# Designing a Minibinder Against a Bacterial Aha1-like Domain

A lysine, long and positively charged, stands beside a patch of hydrophobic side chains at the site studied here. It belongs to our target, a bacterial Activator of Hsp90 ATPase homologue 1/2-like C-terminal domain-containing protein. The binder is a helical miniprotein of 63 residues.

Target sequence: MTERSVVHSTFVIERLYPAAPSKVFFALSNPDAKRHWFTDPGNPMPSRYELDFRVGGKEINAGGPKDGPIHVYTATYWDIVPDQRIVYSYDMLFGDIRISVSLATIELFAEDKSTRLVLTEQGAFLDGHDTSGTREHGTGVLLDLLGKFLRIET

Starting binder: SIEEKRKEVRKLLKELREKVKNGEKADDPEVKLILQFIDDDDLDYYDEEVLENAIKKLRKLLQ

The two are predicted to dock like this:
């Protein structure tokens, strides 16, 4: 039997990107752009990535090690203000096990020739399968990859 | 200089757009993406590092 628990947590990540809010928003909203940074190109696991970027739209990112269990990220978009705000919820599956459910908000603020991005995430972490700290770290890595995309890094 | 790099990016973008207009590279997803992402109005806002990255990327796509 699996011990049952739920841990609720909130984390906030802030980044400054050398791009206009519309370019950051493009990277968050265009499926071809997002698959470049949200799915690390150096990751050897080709997988399923789909993004229907609209209120009520779904996003799916499925992948994992060649011989290991599949990780499945599934999101629903709830609020979209172009170039300014995105609110979405998502869950994470590891194999057949749901490890977390989250609400996330991305806000974009113009600062001269740059954009300050603020991501706020509130999560329910289920049965000890993952932690908020591990999730925050992994999310920070993804936002650093977004930065590389925006700087046109190869 | 930074202005020389801006001029180089404009030149490379024009060359890539011409190839696409002529049917060359038009189906390359990396070419499609970079032409959606970079527009000429952004070049005044890019720092020297981003301009250098753009030059490298565009030259590679033109090969």
């Amino acid at each position: 039997m699996t011990e049952r628990s739920v841990v609720h947590s909130t984390f906030v990540i802030e980044r400054l990107y050398p791009a206009a809010p519309s370019k950051v928003f493009f990277a968050l909203s265009n499926p071809d752009a997002k698959r470049h940074w949200f799915t690390d190109p150096g990751n050897p696991m080709p997988s399923r990535y789909e993004l229907d970027f609209r209120v009520g739209g779904k996003e799916i990112n499925a992948g994992g090690p060649k011989d290991g269990p599949i990780h499945v990220y599934t999101a629903t978009y709830w609020d979209i203000v172009p170039d300014q705000r995105i609110v979405y919820s998502y869950d994470m599956l590891f194999g057949d096990i749901r490890i977390s459910v989250s609400l996330a908000t991305i806000e974009l603020f113009a600062e001269d020739k740059s954009t300050r991005l603020v991501l706020t995430e509130q999560g329910a972490f289920l049965d000890g399968h993952d932690t908020s700290g591990t999730r925050e770290h992994g999310t920070g890595v993804l936002l650093d990859l977004l930065g590389k995309f925006l700087r046109i890094e190869t | 200089s930074i202005e020389e790099k801006r001029k180089e990016v404009r030149k490379l973008l024009k060359e890539l757009r011409e190839k696409v207009k002529n049917g060359e590279k038009a189906d390359d997803p990396e070419v499609k993406l970079i032409l959606q992402f970079i527009d000429d109005d952004d070049l005044d806002y890019y720092d020297e590092e981003v301009l250098e990255n753009a030059i490298k990327k565009l030259r590679k796509l033109l090969q």

Every structure here is predicted, and every verdict on binding is computed from those structures rather than measured. Each mutant is made from, and compared with, the best design so far, called the incumbent. Mutations always refer to the binder.

## 1. Position 53

We begin with asparagine 53 to aspartate. In the binder's fourth helix, Asn53 hydrogen-bonds to the backbone of target Arg151 and rests against target Ile152. Probably, this mutation leaves the binder holding the target far less tightly.

The mutant has no reliable bound arrangement. Aspartate keeps the shape of asparagine but adds a charge and cannot donate a hydrogen bond, so the amide may be needed to pair with a backbone carbonyl.

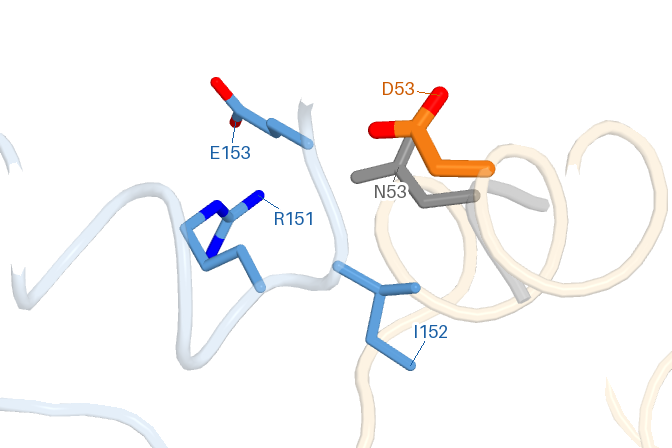
Asparagine 53 to aspartate near target Arg151, Ile152 and Glu153, with the old side chain gray, the new one orange and target residues blue. These views use one predicted model apiece and draw its polar contacts as dashes; some don't hold up in repeat predictions, and the text doesn't count them.

## 2. Position 36

Next is glutamine 36 to phenylalanine, in the second helix, where Gln36 lies against target Phe26. The predicted consequence is that binding worsens sharply.

The new ring still meets target Phe26. Pairing aromatic rings sounds attractive, but it brings no new partner here, and the contacts do not explain the loss.

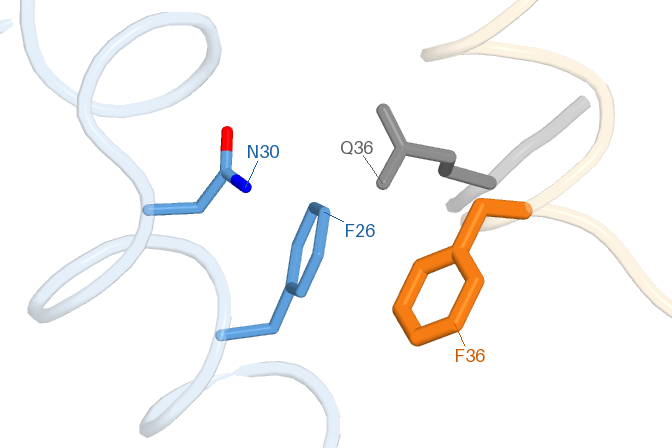
Glutamine 36 to phenylalanine, with target Phe26 and Asn30.

## 3. Positions 37, 38 and 49

This mutant combines phenylalanine 37 to glutamate, isoleucine 38 to histidine and glutamate 49 to glycine. Phe37, in the second helix, touches target Lys23, Phe26, Phe149, Leu150 and Ile152, and its backbone hydrogen-bonds to that lysine. Loop residue Ile38 meets target Ile152, while Glu49, in the fourth helix, sits near the like-charged target Glu153. If tested, the trio should come out far behind the incumbent.

No dependable complex emerges. Burying a carboxylate in a hydrophobic patch is a plausible cause, though histidine's polarity or glycine's tendency to loosen helices could contribute.

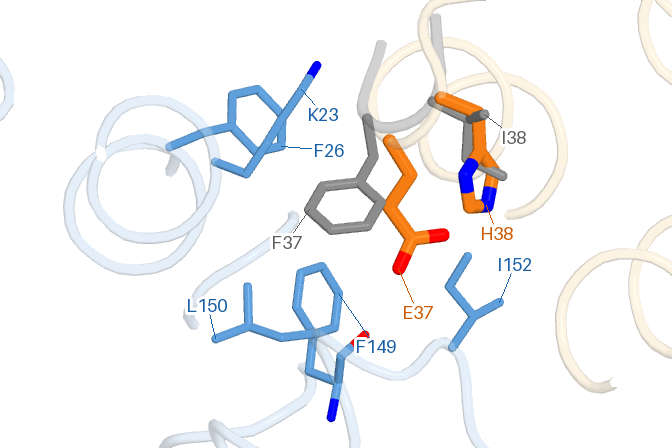
Phenylalanine 37 to glutamate and isoleucine 38 to histidine, laid onto the earlier pose, with target Lys23, Phe26, Phe149, Leu150 and Ile152.

## 4. Positions 36, 54 and 60

Here we change glutamine 36 to proline, alanine 54 to lysine and lysine 60 to aspartate. Gln36 contacts target Phe26. In the fourth helix, Ala54 grazes target Ile152 and Lys60 has no regular partner. This variant may well bind much less tightly than the incumbent.

Its placement on the target is uncertain. Proline could disrupt the second helix, and lysine could crowd target Ile152, but their effects cannot be separated.

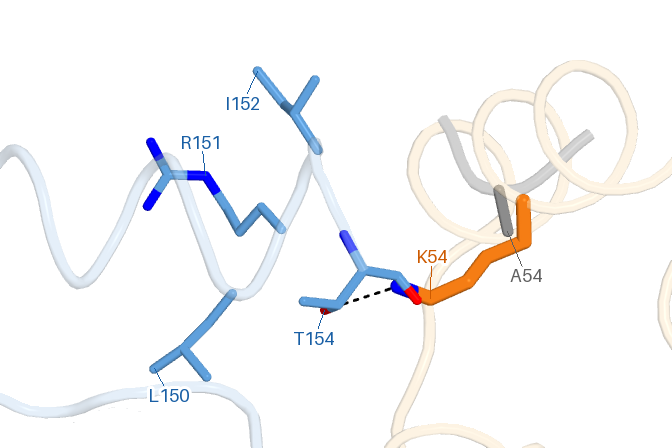
Alanine 54 to lysine, with target Leu150, Arg151, Ile152 and Thr154.

## 5. Positions 45, 49 and 54

Now take tyrosine 45 to arginine, glutamate 49 to tyrosine and alanine 54 to phenylalanine. Tyr45, in the third helix, leans on target Lys113, Glu49 neighbors target Glu153, and Ala54 brushes target Ile152. Against the incumbent, this set likely loses heavily on binding.

The model cannot settle on a pose. Arginine might repel target Lys113, or the added rings might not fit.

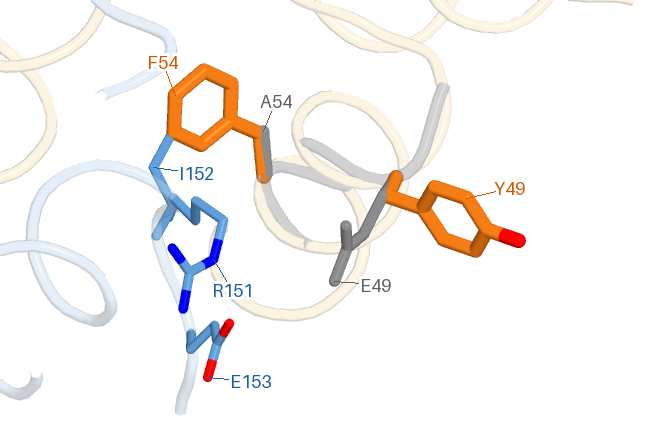
Glutamate 49 to tyrosine and alanine 54 to phenylalanine, laid onto the earlier pose, with target Arg151, Ile152 and Glu153.

## 6. Positions 37, 42 and 46

The mutations are phenylalanine 37 to aspartate, aspartate 42 to tyrosine and tyrosine 46 to methionine. Phe37 covers the hydrophobic patch, and Asp42, in the third helix, forms a salt bridge with target Lys23. Loop residue Tyr46 lightly touches target Pro18 and Ile152. Together, the changes make for a much worse predicted binder.

Again there is no trustworthy pose. An acid at the hydrophobic patch and the removal of the lysine's charged partner are both suspects.

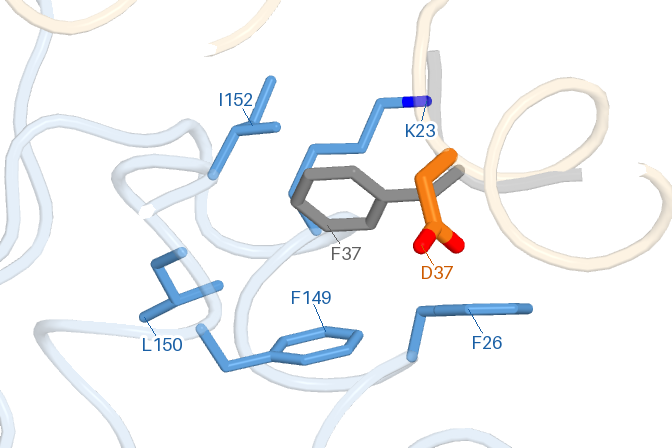
Phenylalanine 37 to aspartate, laid onto the earlier pose, with target Lys23, Phe26, Phe149, Leu150 and Ile152.

## 7. Position 50

Consider valine 50 to isoleucine. From the fourth helix, Val50 presses against target Arg151 and Ile152. Probably, this mutation leaves the binder gripping the target more tightly.

Ile50 keeps target Arg151 and trades Ile152 for Pro18. Nearby, binder Tyr45 gains target Ala19 and Ala20, and binder Tyr46 settles against target Ile152. One extra carbon seems to seat this whole region more snugly. The Ile50 mutant becomes the incumbent.

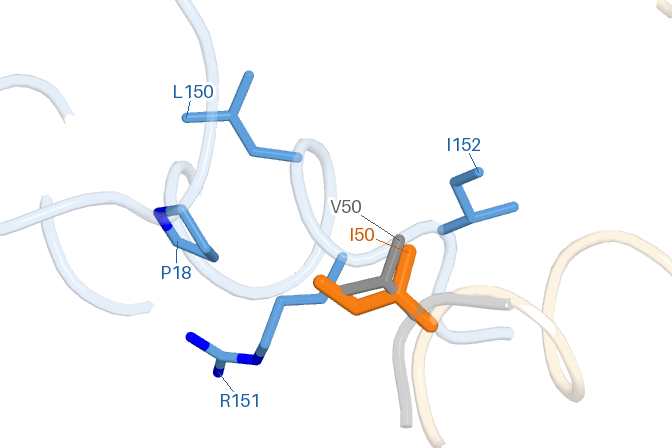
Valine 50 to isoleucine, with target Pro18, Leu150, Arg151 and Ile152.

## 8. Position 36

We return to glutamine 36 to phenylalanine, now alongside Ile50. Gln36 still rests on target Phe26. The modelled consequence is that binding worsens.

Phe36 keeps that contact, but binder Leu33 loses target Asp32 and binder Phe37 loses target Ile152. The added bulk may displace its neighbors in the helix.

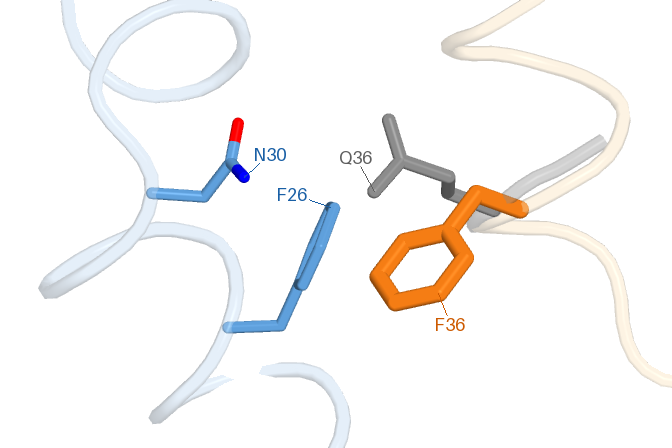
Glutamine 36 to phenylalanine, with target Phe26 and Asn30.

## 9. Position 45

The mutation is tyrosine 45 to aspartate. Tyr45 spans target Ala19, Ala20 and Lys113. If tested, this mutant should come out about level with the incumbent.

Asp45 gives up the alanines but forms a salt bridge with target Lys113, while binder Asp39 loses its bridge to target Lys23. Gains and losses apparently cancel, and the incumbent stays.

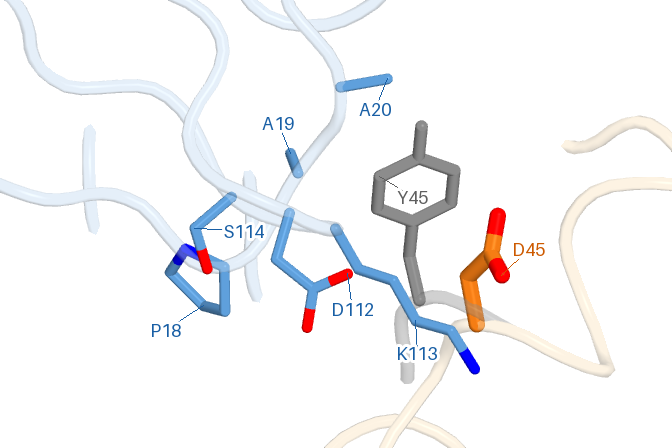
Tyrosine 45 to aspartate, with target Pro18, Ala19, Ala20, Asp112, Lys113 and Ser114.

## 10. Position 29

Next comes proline 29 to lysine. Pro29, early in the second helix, makes no lasting contact with the target. Taken alone, this variant may well bind about as tightly as the incumbent.

Lys29 finds no stable partner either, and binder Leu33 slips off target His36 at little apparent cost. The position seems tolerant, but the mutation is not kept.

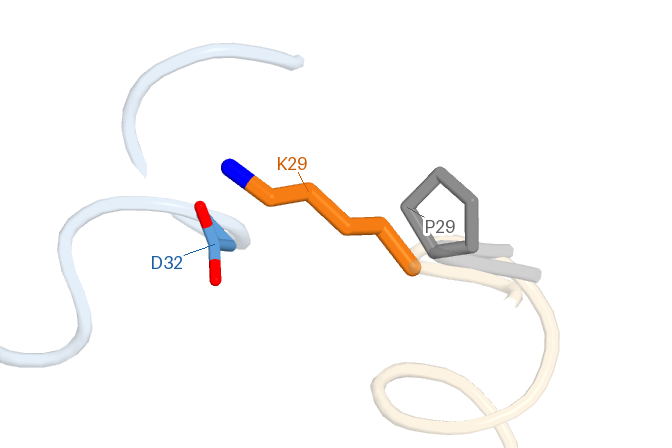
Proline 29 to lysine, with target Asp32.

## 11. Positions 29, 30 and 54

Proline 29 to lysine now comes with glutamate 30 to aspartate and alanine 54 to valine. Pro29 is free of the target, neighboring Glu30 hydrogen-bonds to target His36, and Ala54 skims target Ile152. Against the incumbent, the combination likely loses on binding by a wide margin.

Lys29 touches target Asp32, but the shorter Asp30 no longer reaches the histidine. Val54 meets target Ile152 while binder Tyr46 loses it. Since Lys29 alone is neutral, suspicion falls on the missing hydrogen bond or on crowding by valine.

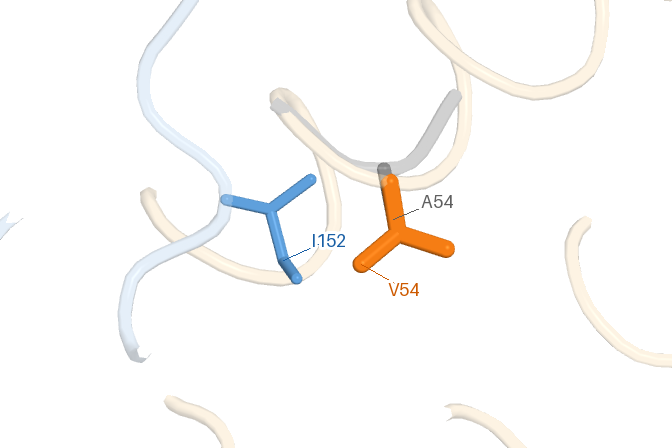
Alanine 54 to valine, with target Ile152.

## 12. Position 33

Here the change is leucine 33 to serine. From the second helix, Leu33 nestles among target Phe26, Asp32, Ala33, His36 and Phe149. Against this target, serine makes for a far worse predicted binder.

Ser33 only grazes target His36. Binder Glu30 loses its hydrogen bond to that histidine, and binder Tyr45 leaves target Ala19. A small polar side chain presumably leaves the pocket unfilled, loosening contacts well beyond it.

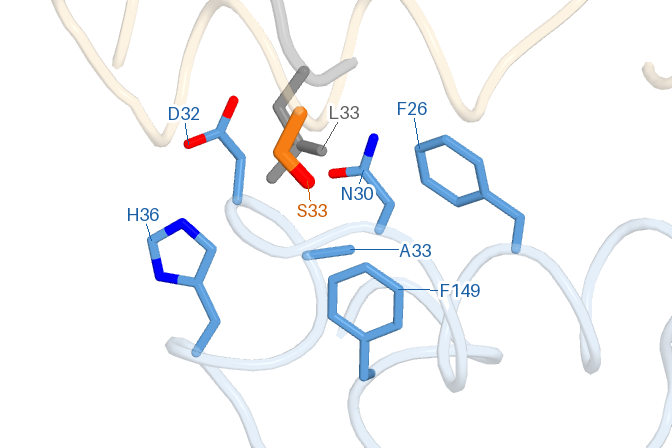
Leucine 33 to serine, with target Phe26, Asp32, Ala33, His36 and Phe149.

## 13. Positions 33, 36 and 54

This mutant carries leucine 33 to isoleucine, glutamine 36 to phenylalanine and alanine 54 to valine. Leu33 fills its pocket, Gln36 meets target Phe26, and Ala54 lies just at target Ile152. Probably, these mutations leave the binder attached far less tightly.

Ile33 retains only target Asp32 and Ala33, suggesting that leucine's shape matters as well as its greasiness. Phe36 stays on target Phe26. Binder Val54 and Ile34 gain target Ile152, but binder Tyr46 loses it and Tyr45 loses target Ala19. Phe36 is unfavorable by itself, so isoleucine cannot take all the blame.

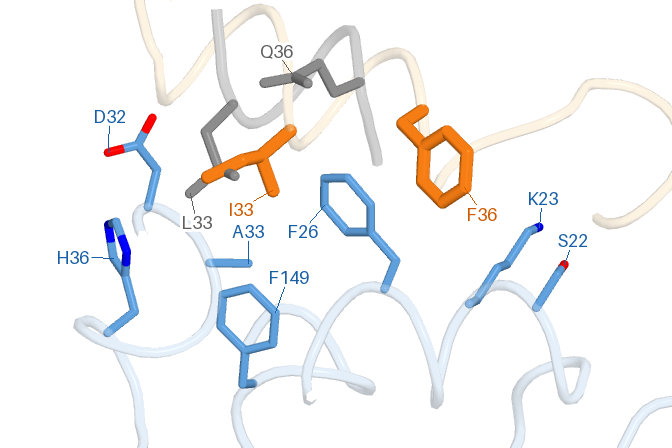
Leucine 33 to isoleucine and glutamine 36 to phenylalanine, with target Phe26, Asp32, Ala33, His36 and Phe149.

## 14. Position 46

We now isolate tyrosine 46 to methionine. Tyr46 lies against target Ile152. The computed consequence is that binding roughly holds.

Met46 makes only glancing contact with that isoleucine, so the tyrosine's packing seems to contribute little. The incumbent is retained.

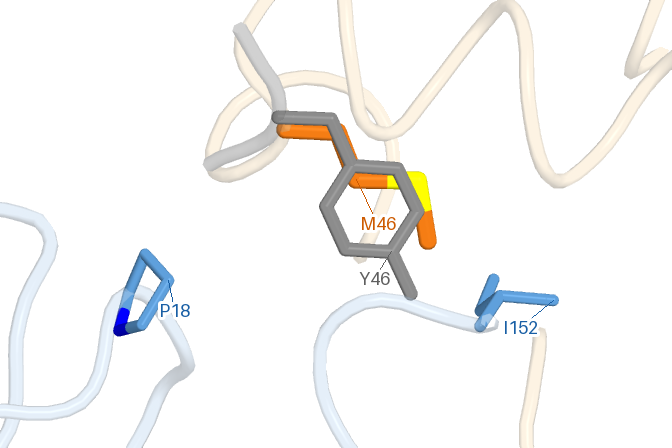
Tyrosine 46 to methionine, with target Pro18 and Ile152.

## 15. Position 42

Take aspartate 42 to alanine. Asp42 both rests against target Lys23 and pairs with its charge. If tested, this mutant should come out far behind the incumbent.

No convincing bound structure remains. Alanine cannot form the salt bridge, so this charge pair probably anchors the binder, consistent with the earlier mutant containing Tyr42.

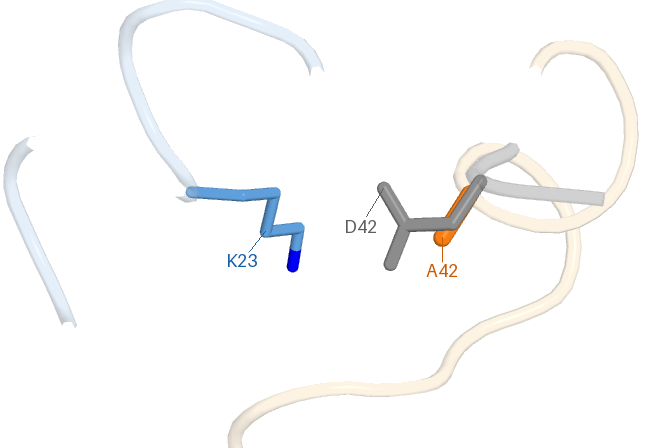
Aspartate 42 to alanine, laid onto the earlier pose, with target Lys23.

## 16. Positions 34, 36 and 57

The changes are isoleucine 34 to serine, glutamine 36 to leucine and lysine 57 to aspartate. Ile34, in the second helix, brushes target Ile152, and Lys57, in the fourth, lies along it. Gln36 touches target Phe26. This variant may well bind far less tightly than the incumbent.

Its pose is unresolved. Serine and aspartate both remove nonpolar surface around target Ile152, a possible explanation, although none of the mutations is tested alone.

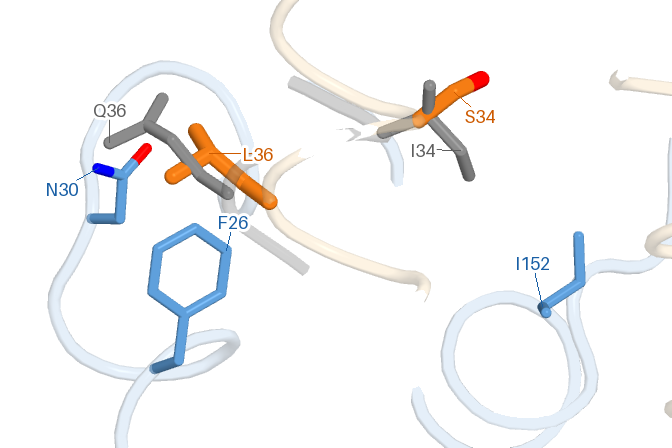
Glutamine 36 to leucine and isoleucine 34 to serine, laid onto the earlier pose, with target Phe26, Asn30 and Ile152.

## 17. Positions 29, 36 and 37

Here we combine proline 29 to lysine, glutamine 36 to phenylalanine and phenylalanine 37 to leucine. Pro29 has no partner and Gln36 meets target Phe26. Phe37 touches target Phe26, Phe149, Leu150 and Ile152, and its backbone bonds to target Lys23. Against the incumbent, this combination likely wins on binding.

Lys29 forms a salt bridge with target Asp32. Phe36 rests on target Phe26 and takes over the backbone hydrogen bond to Lys23, while Leu37 keeps only target Phe149. Binder Tyr45 adds target Pro18 and Ser114, and binder Leu33 loses target Asp32.

Alone, Lys29 is neutral and Phe36 unfavorable in the predictions. Perhaps the smaller Leu37 makes room for the neighboring ring, but it is never tested alone, so the credit belongs to the set. All three mutations are kept.

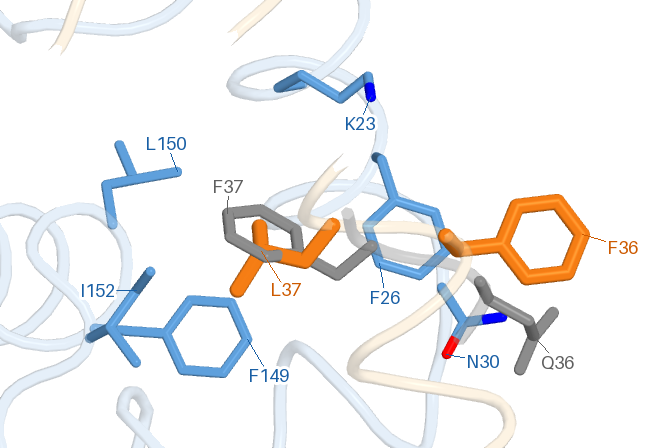
Phenylalanine 37 to leucine and glutamine 36 to phenylalanine, with target Lys23, Phe26, Phe149, Leu150 and Ile152.

## What the target wants

The best design carries Lys29, Phe36, Leu37 and Ile50. Its interface is modelled with confidence, and it is predicted to bind better than the starting design.

Final binder: SIEEKRKEVRKLLKELREKVKNGEKADDKEVKLILFLIDDDDLDYYDEEILENAIKKLRKLLQ

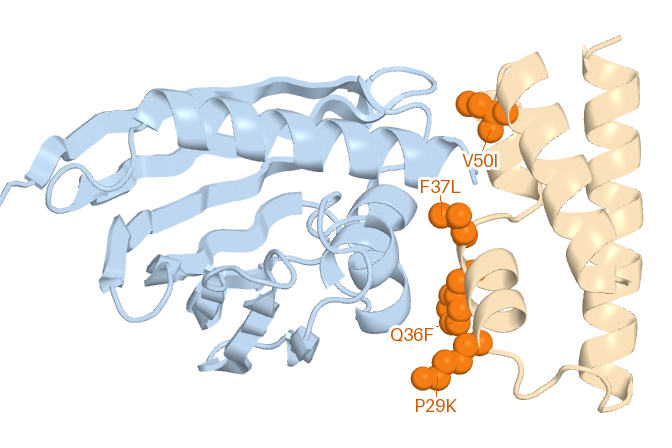
The whole final complex, with the target pale blue, the binder pale orange and side chains that differ from the start as orange spheres.

The predictions favor a hydrophobic center flanked by polar anchors. Binder position 33 suits leucine, which reaches target Phe26 and Phe149. Positions 36 and 37 are best chosen together: Phe36 succeeds only in the company of Leu37 and Lys29. At position 50, isoleucine beats valine and reaches target Pro18.

Around that center, the models favor binder Asp42 against target Lys23 and binder Asn53 against the backbone of target Arg151. The best design also pairs binder Lys29 with target Asp32, binder Asp39 with target Lys23, and binder Asp47 and Glu49 with target Arg151, though the separate worth of these bridges is unknown. Binder positions 45 and 46 are more forgiving, accepting aspartate and methionine respectively.

The clearest things to avoid, by these predictions, are serine at binder position 33, loss of the acid at 42, aspartate at 53 and adjacent phenylalanines at 36 and 37. Acids at 37 and side chains larger than alanine at 54 also look risky, although that evidence comes only from combined mutations.